# An antibody meets a polyketide synthase, side chain by side chain

The target, a polyketide synthase sequence: MTDRTVDVRVSGEDIERWLMERVSYYLETAVGEIDPGVSLAEYGLESVYAFALCGDIEDKLGVTVEPTLVWDVDTVAALTVHLTGLVAELPSA

The starting binder, an antibody Fv with heavy and light chains: VH: QVQLVQSGAEVKKPGASVKVSCKASGYTFTKGTMNWVRQAPGQGLEWMGEISAATGLALYDEKFQGRVTMTRDTSISTAYMELSRLRSDDTAVYYCARLSSSVKRSDEYWGQGTTVTVSS VL: DIQMTQSPSFLSASVGDRVTITCRASQSISNYLAWYQQKPEKAPKRLIYKASTLQSGVPSRFSGSGSGTEFTLTISSLQPEDFATYYCQQYSSYPLTFGQGTKLEIK

Structure prediction before any mutation:
């Protein structure tokens, strides 16, 4: 899926779903185990995986993010809002 | 003590819309998702989707995409599920539920259910 | 979508019986499986999560086992209050899905 130019914009709904799936992957758990409003640090997300997630975000969404993003914006809910804003700023056709 | 209190029963005609409310108390509303699950008479449970209370962003089962809208109002700790273009097979009890299964949070709370009847 | 298939769909048993209900997933869900009990006109109640972890307050006669694609709910000695419909539910990936249910009735 996810083409940053297919629709007008990738929806926040799509971003949240994808983040939940990626975060659960790095935590070796399931989407139903993750509360999007709880700090990822409380789930024990290690820094190497937080950096990997930043790379995944750049690859998936075509945005550039600081390598500290996941610690600065530390819930899936907050990340979704932030990334939706960044995607909205991308050049479009 | 956690409570989820839903709006009352609704009778609707085909083609109409229904909006069910779910007022939460006893926990921090913005720290989780609200799930919506329905059950047609004599049938099983069907997950419809969930909404992040913090962001207001919802994830729907594809079966309902385009007809369902989940929203919330954080100022009154209330979640909403609206189903449009109703058909007779949308007749069901609609539940809101908080369904956390994590090691850190194994919360389970259900609303009392809202009966929606769709008939001519 | 991960389809959840329960068997049997209907089960008749007597008080004191050992009852086993099976749930199969169309693909691996590891151990991210919950079991729910529902009585008529009531909201469901979760009995078990993470395949085998008993929800607080649930009697020890209930147990769950399994991983991957095959799961079992067992009631070791059936009590009158256990006559209900039972659902499995996976929470490994979106969309979250329930089994079709197993109705347990008194013989």
């Amino acid at each position: 899926m996810t083409d940053r130019t297919v629709d007008v914009r990738v929806s926040g709904e799509d971003i949240e779903r994808w983040l939940m799936e990626r975060v659960s992957y790095y935590l070796e758990t399931a989407v139903g185990e993750i509360d999007p409003g709880v700090s990822l640090a409380e789930y024990g997300l290690e820094s190497v995986y937080a950096f990997a997630l930043c790379g995944d975000i750049e690859d998936k969404l075509g945005v550039t993010v600081e390598p500290t993003l996941v610690w600065d914006v530390d819930t899936v809910a907050a990340l979704t809002v932030h990334l939706t804003g960044l995607v909205a700023e991308l050049p479009s056709a | 003590q956690v409570q989820l209190v839903q709006s009352g029963a609704e009778v609707k005609k085909p083609g109409a819309s229904v909006k069910v409310s779910c007022k939460a108390s006893g926990y921090t509303f913005t720290k989780g998702t609200m799930n919506w699950v329905r059950q047609a008479p004599g049938q099983g449970l069907e997950w419809m989707g969930e909404i992040s209370a913090a962001t207001g962003l919802a994830l729907y089962d594809e079966k309902f995409q385009g007809r369902v809208t989940m929203t919330r109002d954080t100022s009154i700790s209330t979640a909403y599920m609206e189903l449009s273009r109703l058909r007779s097979d949308d007749t069901a009890v609609y539940y809101c539920a908080r369904l956390s299964s994590s090691v850190k949070r194994s919360d389970e709370y259900w609303g009392q259910g809202t009966t929606v009847t769709v008939s001519s | 979508d991960i389809q959840m298939t329960q068997s049997p769909s209907f089960l008749s048993a007597s008080v004191g019986d050992r009852v086993t209900i099976t749930c199969r997933a169309s693909q691996s869900i590891s151990n991210y499986l919950a079991w729910y009990q529902q009585k008529p006109e009531k909201a469901p109640k979760r009995l078990i999560y993470k395949a085998s972890t008993l929800q607080s307050g649930v009697p020890s006669r209930f147990s769950g086992s399994g991983s991957g694609t095959e799961f079992t709910l067992t009631i070791s000695s059936l009590q009158p209050e256990d006559f209900a419909t039972y659902y499995c539910q996976q929470y490994s990936s979106y969309p979250l899905t329930f089994g079709q249910g197993t109705k347990l009735e008194i013989k």

The site is an acidic loop on the target, roughly Glu28 to Val38, and the helices beside it. The light chain follows the first half of the loop, where light Tyr91 and Ser92 make backbone hydrogen bonds with target Gly32 and Val31. Further along, heavy Thr33 rests on target Pro36 and heavy Arg98 forms a salt bridge with target Asp35. The second heavy-chain binding loop, CDR-H2, lies across the helices.

Residues are numbered sequentially along each chain. All structures and binding outcomes here are computed predictions, with no experimental measurement behind them. Each trial edits the baseline, meaning the best design so far.

## The light-chain tyrosines

Trial 1 changes light tyrosine 32 to methionine, and the binder is predicted to be weaker than the baseline. The tyrosine hydrogen-bonds to the backbone of target Glu28 and lies against Thr29, Ala30 and Glu33. Methionine has neither ring nor hydroxyl, but the variant cannot be placed reliably, so the cause is uncertain.

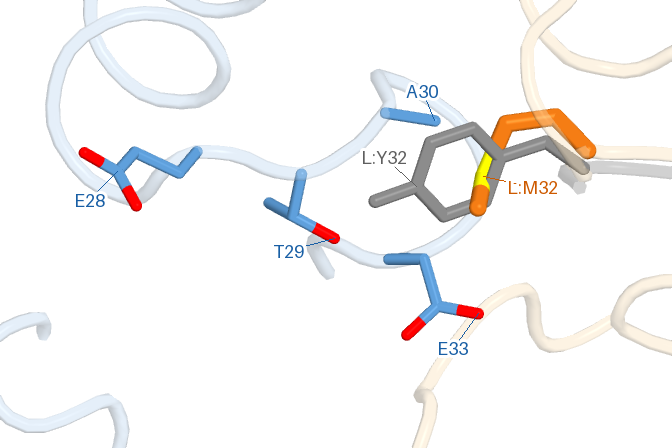
Light tyrosine 32 (gray, old) to methionine (orange, new), overlaid on the baseline pose beside target Glu28, Thr29, Ala30 and Glu33 (blue). These views use one predicted model apiece and draw its polar contacts as dashes; only those that persist from model to model count as bonds in the text.

If light tyrosine 91 goes to phenylalanine, as in trial 2, binding is expected to drop. Besides its backbone bond, the tyrosine presses against target Gly32 and Glu33. The new contacts are uncertain, but only the hydroxyl is removed, which suggests that this group contributes.

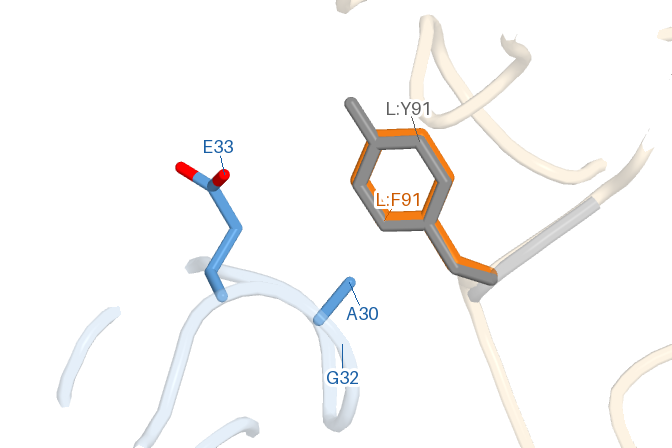
Light tyrosine 91 to phenylalanine, with target Ala30, Gly32 and Glu33.

Trial 3 pairs heavy alanine 54 to tyrosine with light tyrosine 94 to isoleucine, and modeling suggests a looser hold. Heavy Ala54 only grazes target Ala77, while light Tyr94 covers target Arg17, Met20 and Val31. No dependable structure emerges, and either the added bulk or the lost ring could be responsible.

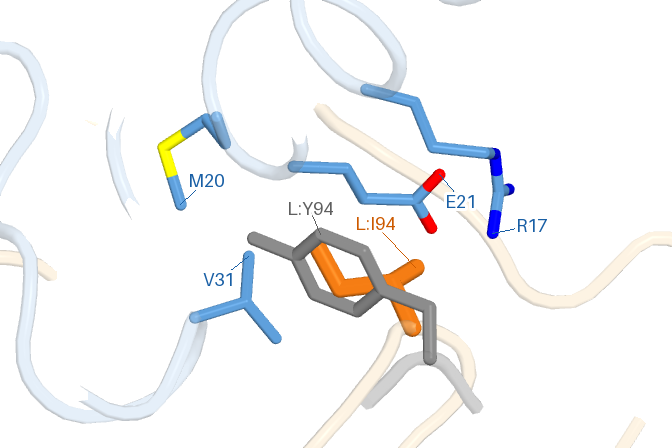
Light tyrosine 94 to isoleucine, with target Arg17, Met20, Glu21 and Val31.

## Around target Glu13 and Val31

For trial 4, heavy alanine 58 to asparagine, the prediction is weaker binding. The alanine hardly reaches target Glu13 and the variant's placement is unclear, so the contacts do not explain the loss.

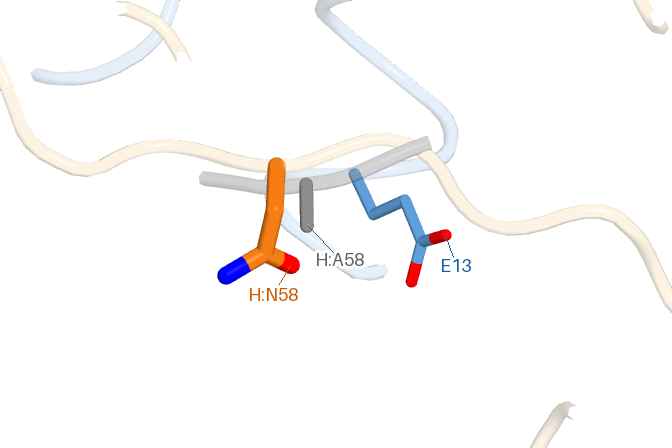
Heavy alanine 58 to asparagine, beside target Glu13.

When trial 5 introduces heavy arginine 105 to leucine and light tyrosine 94 to histidine, predicted binding declines. The arginine brushes target Asp35 and Val38, and its charge may suit this acidic area. Histidine may also cover target Arg17, Met20 and Val31 less well than tyrosine. The new geometry is uncertain, and neither edit can be singled out.

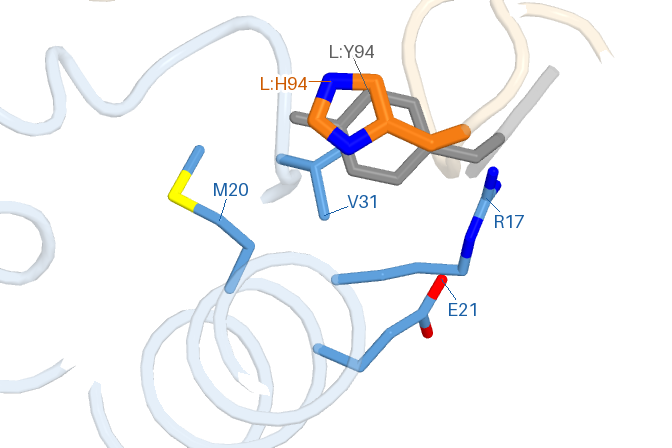
Light tyrosine 94 to histidine, with target Arg17, Met20, Glu21 and Val31.

Carrying light tyrosine 32 to alanine and light leucine 96 to tyrosine, the trial 6 binder improves in predicted binding. Light Ala32 gives up the bond to target Glu28 and keeps only a faint contact with Ala30. Light Tyr96, however, settles against target Val31 and Gly32, where leucine merely skimmed Val31.

The heavy chain adjusts too. Its Lys31 gains a backbone hydrogen bond with target Gly37 and contact with Val38, and its Ser52 bonds to target Glu16, while some CDR-H2 packing on target Glu13, Thr80 and Val81 is lost. The new ring may more than repay the old one, though the trial does not separate them. Both edits enter the baseline.

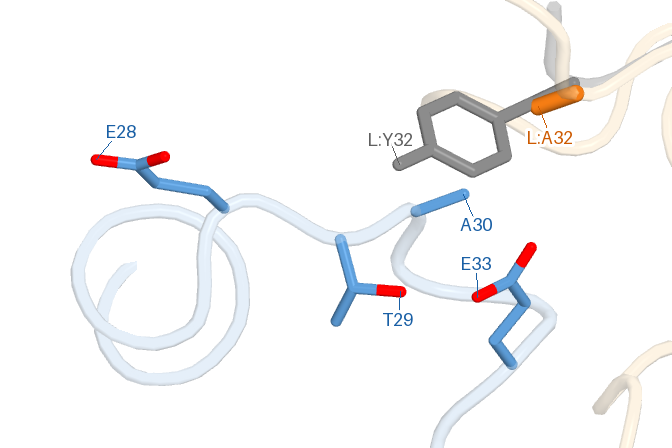
Light tyrosine 32 to alanine, with target Glu28, Thr29, Ala30 and Glu33.

## CDR-H2 along the first helix

If heavy alanine 58 is changed to histidine, in trial 7, computed binding goes down. The alanine still sits at the fringe of target Glu13, and the variant has no trustworthy structure. Taken with the asparagine result, this hints at little tolerance for larger, polar side chains.

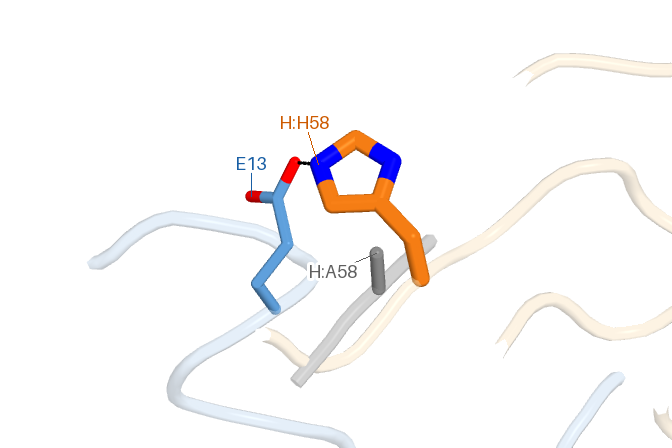
Heavy alanine 58 to histidine, beside target Glu13.

Modeling of trial 8, heavy leucine 59 to arginine, suggests much looser binding. The leucine lies against target Arg17, whose long stem offers a nonpolar surface. An arginine here would probably bring like charges together, although its position cannot be established.

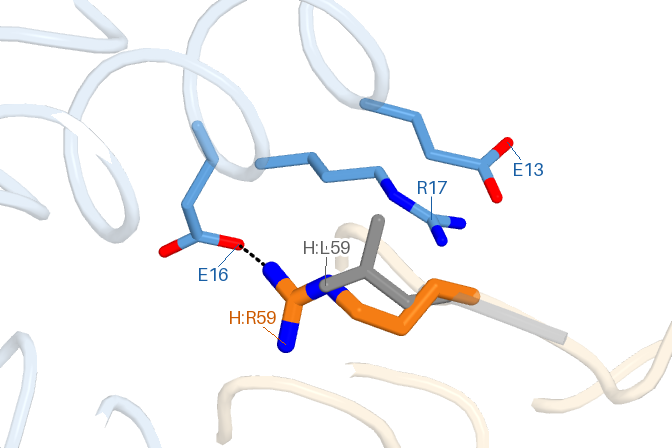
Heavy leucine 59 to arginine, with target Glu13, Glu16 and Arg17.

## CDR-L3 and CDR-H3 on the target loop

Trial 9 combines heavy alanine 58 to valine with light tyrosine 91 to lysine, and the prediction is far weaker binding. The alanine makes only its marginal contact with target Glu13, whereas the tyrosine now spans target Ala30, Gly32 and Glu33. Losing that broad contact is a plausible cause, but the complex is poorly defined and valine may share the blame.

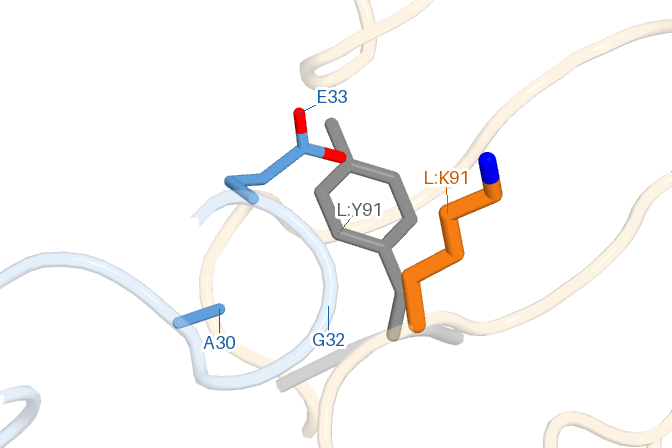
Light tyrosine 91 to lysine, with target Ala30, Gly32 and Glu33.

When trial 10 brings in light tyrosine 91 to asparagine and light tyrosine 96 to glycine, predicted binding falls sharply. Between them, the rings cover target Ala30 through Glu33. Target Gly32 has no side chain, so flat rings can lie close to its backbone. The small replacements probably leave this stretch bare, though no reliable structure confirms it.

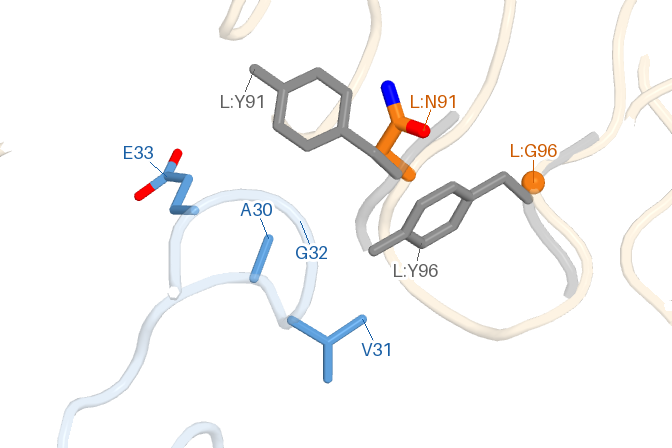
Light tyrosine 91 to asparagine and light tyrosine 96 to glycine, overlaid on the baseline pose with target Ala30 through Glu33.

With light tyrosine 91 to alanine alone, the trial 11 binder is predicted to be impaired. Alanine keeps the backbone bond and packing with target Gly32 but loses Ala30 and Glu33. The binder shifts: heavy Lys31 trades target Gly37 and Val38 for a salt bridge with Glu42, and heavy Ser52 releases target Glu16. New backbone bonds from heavy Gly32 and Thr33 to the target loop apparently do not compensate.

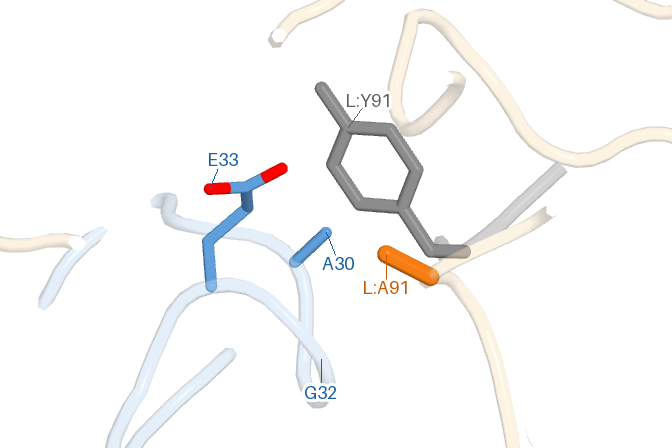
Light tyrosine 91 to alanine, with target Ala30, Gly32 and Glu33.

If heavy serine 102 to lysine and light tyrosine 96 to lysine are applied, as in trial 12, binding is expected to fall. Like the serine, heavy Lys102 only skims target Glu33, and it adds faint contacts with Asp35, Val38 and Tyr43. Light Lys96 loses the ring's close fit on target Val31 and Gly32. The heavy-chain contacts gained in trial 6 disappear, while packing on target Glu13 and Thr80 returns. Neither lysine forms a salt bridge, so the added charge seems to earn little.

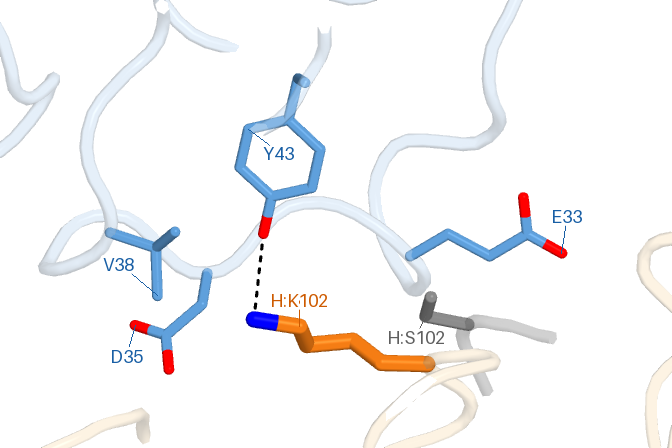
Heavy serine 102 to lysine, with target Glu33, Asp35, Val38 and Tyr43.

## Backbone contacts at the target's glycines

Modeling suggests that heavy lysine 31 to aspartate, trial 13, tightens binding. Both residues make the backbone bond with target Gly37 and rest against Val38. The contacts therefore do not explain the gain, and simple charge matching would not anticipate it on an acidic target. Heavy Asp31 joins the baseline.

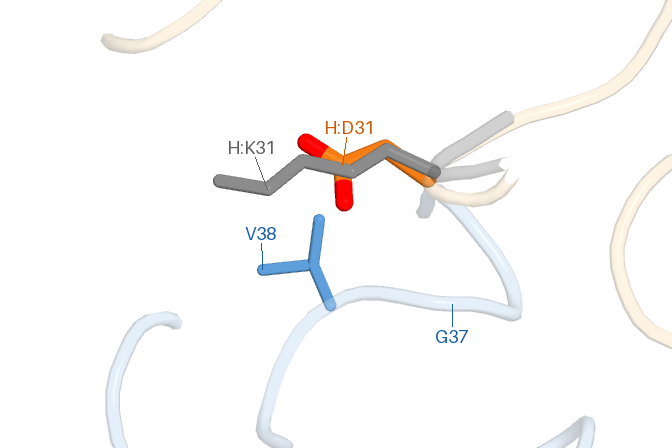
Heavy lysine 31 to aspartate, with target Gly37 and Val38.

For trial 14, light tyrosine 91 to arginine, the prediction is a large loss of binding. The variant cannot be positioned with confidence. As with the other replacements here, the likely problem is losing tyrosine's fit over target Ala30, Gly32 and Glu33, which a positive charge does not appear to offset.

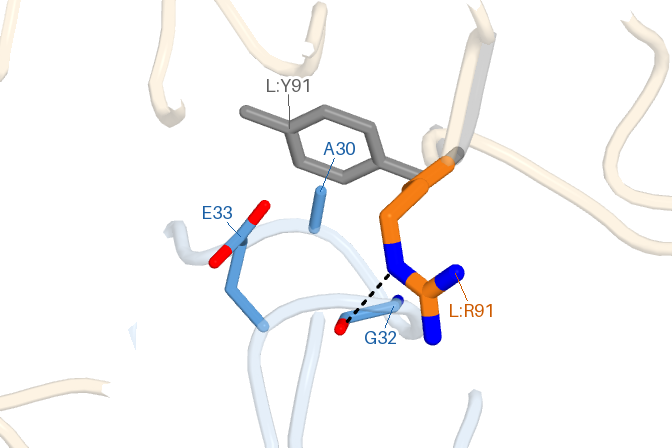
Light tyrosine 91 to arginine, with target Ala30, Gly32 and Glu33.

## CDR-H2 between the helices

When trial 15 changes heavy leucine 57 to phenylalanine, predicted binding improves greatly. Leucine contacts target Gly12, Glu13 and Glu16, all on one helix. Phenylalanine keeps Gly12 and Glu13 and exchanges Glu16 for Thr80 on another. Its flat face probably suits the exposed backbone at the glycine while bridging the helices. The edit is carried forward.

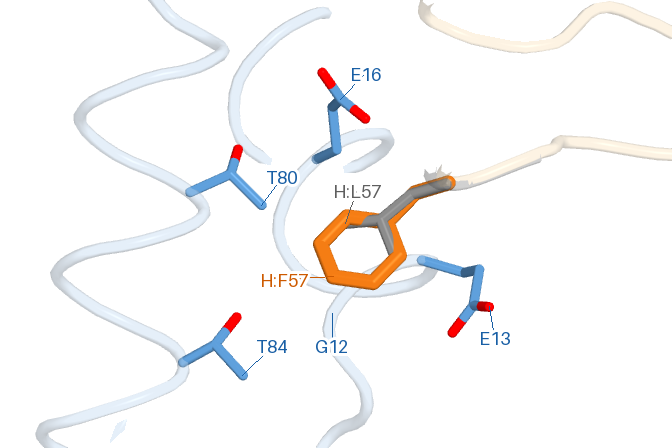
Heavy leucine 57 to phenylalanine, with target Gly12, Glu13, Glu16, Thr80 and Thr84.

Carrying heavy phenylalanine 57 to histidine and heavy alanine 58 to asparagine, the trial 16 binder is predicted to be weaker than the baseline. Histidine stays on target Gly12 and Glu13 and adds hydrogen bonds to the Gly12 backbone and Glu16, but loses Thr80. Light Tyr96 also slips off target Gly32. Asparagine, like alanine, scarcely meets target Glu13, yet it was unfavorable alone in trial 4, so histidine cannot be assigned the loss.

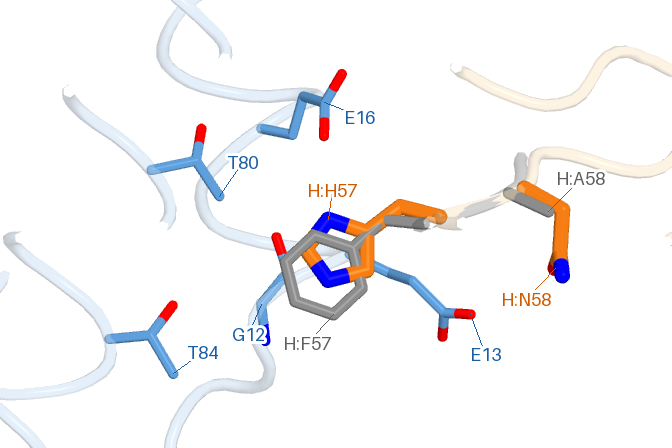
Heavy phenylalanine 57 to histidine and heavy alanine 58 to asparagine, with target Gly12, Glu13, Glu16, Thr80 and Thr84.

## The whole interface

The best design comes from trial 15 and is predicted to bind far better than the start. It carries heavy Asp31 and Phe57 with light Ala32 and Tyr96.

Its sequence: VH: QVQLVQSGAEVKKPGASVKVSCKASGYTFTDGTMNWVRQAPGQGLEWMGEISAATGFALYDEKFQGRVTMTRDTSISTAYMELSRLRSDDTAVYYCARLSSSVKRSDEYWGQGTTVTVSS VL: DIQMTQSPSFLSASVGDRVTITCRASQSISNALAWYQQKPEKAPKRLIYKASTLQSGVPSRFSGSGSGTEFTLTISSLQPEDFATYYCQQYSSYPYTFGQGTKLEIK

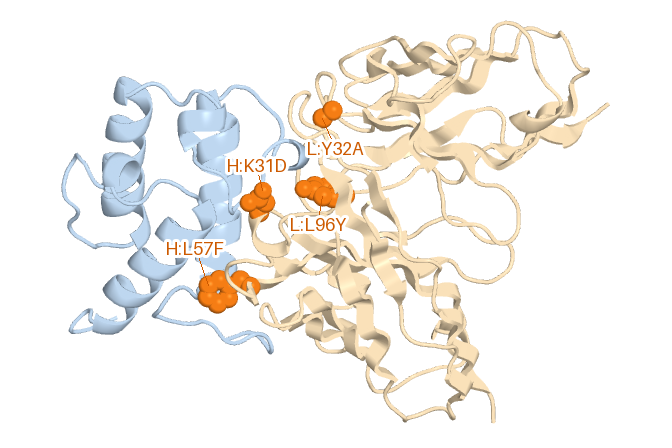
The final complex, with the target pale blue, the binder pale orange and side chains that differ from the start as orange spheres.

The predictions favor aromatic rings over the target's glycines: heavy Phe57 at target Gly12, and light Tyr91 and Tyr96 at target Gly32. Light 91 prefers tyrosine even to phenylalanine, while the gain with light Tyr96 is seen only alongside light Ala32. They also favor keeping nonpolar heavy Leu59 and aromatic light Tyr94 against target Arg17, although the latter is tested only in paired edits. Heavy 58 does best as a small alanine, and heavy 31 as aspartate.

Polar contacts complete the modeled interface. Backbone bonds hold target Val31, Gly32 and Gly37, and heavy Ser52 and Thr55 hydrogen-bond to target Glu16. Heavy Arg98, heavy Arg105 and light Lys50 form salt bridges with target Asp35, Glu42 and Glu33, respectively.

The predictions argue against removing the CDR-L3 rings, enlarging heavy 58, or adding positive charge merely because the target is acidic, especially opposite its Arg17.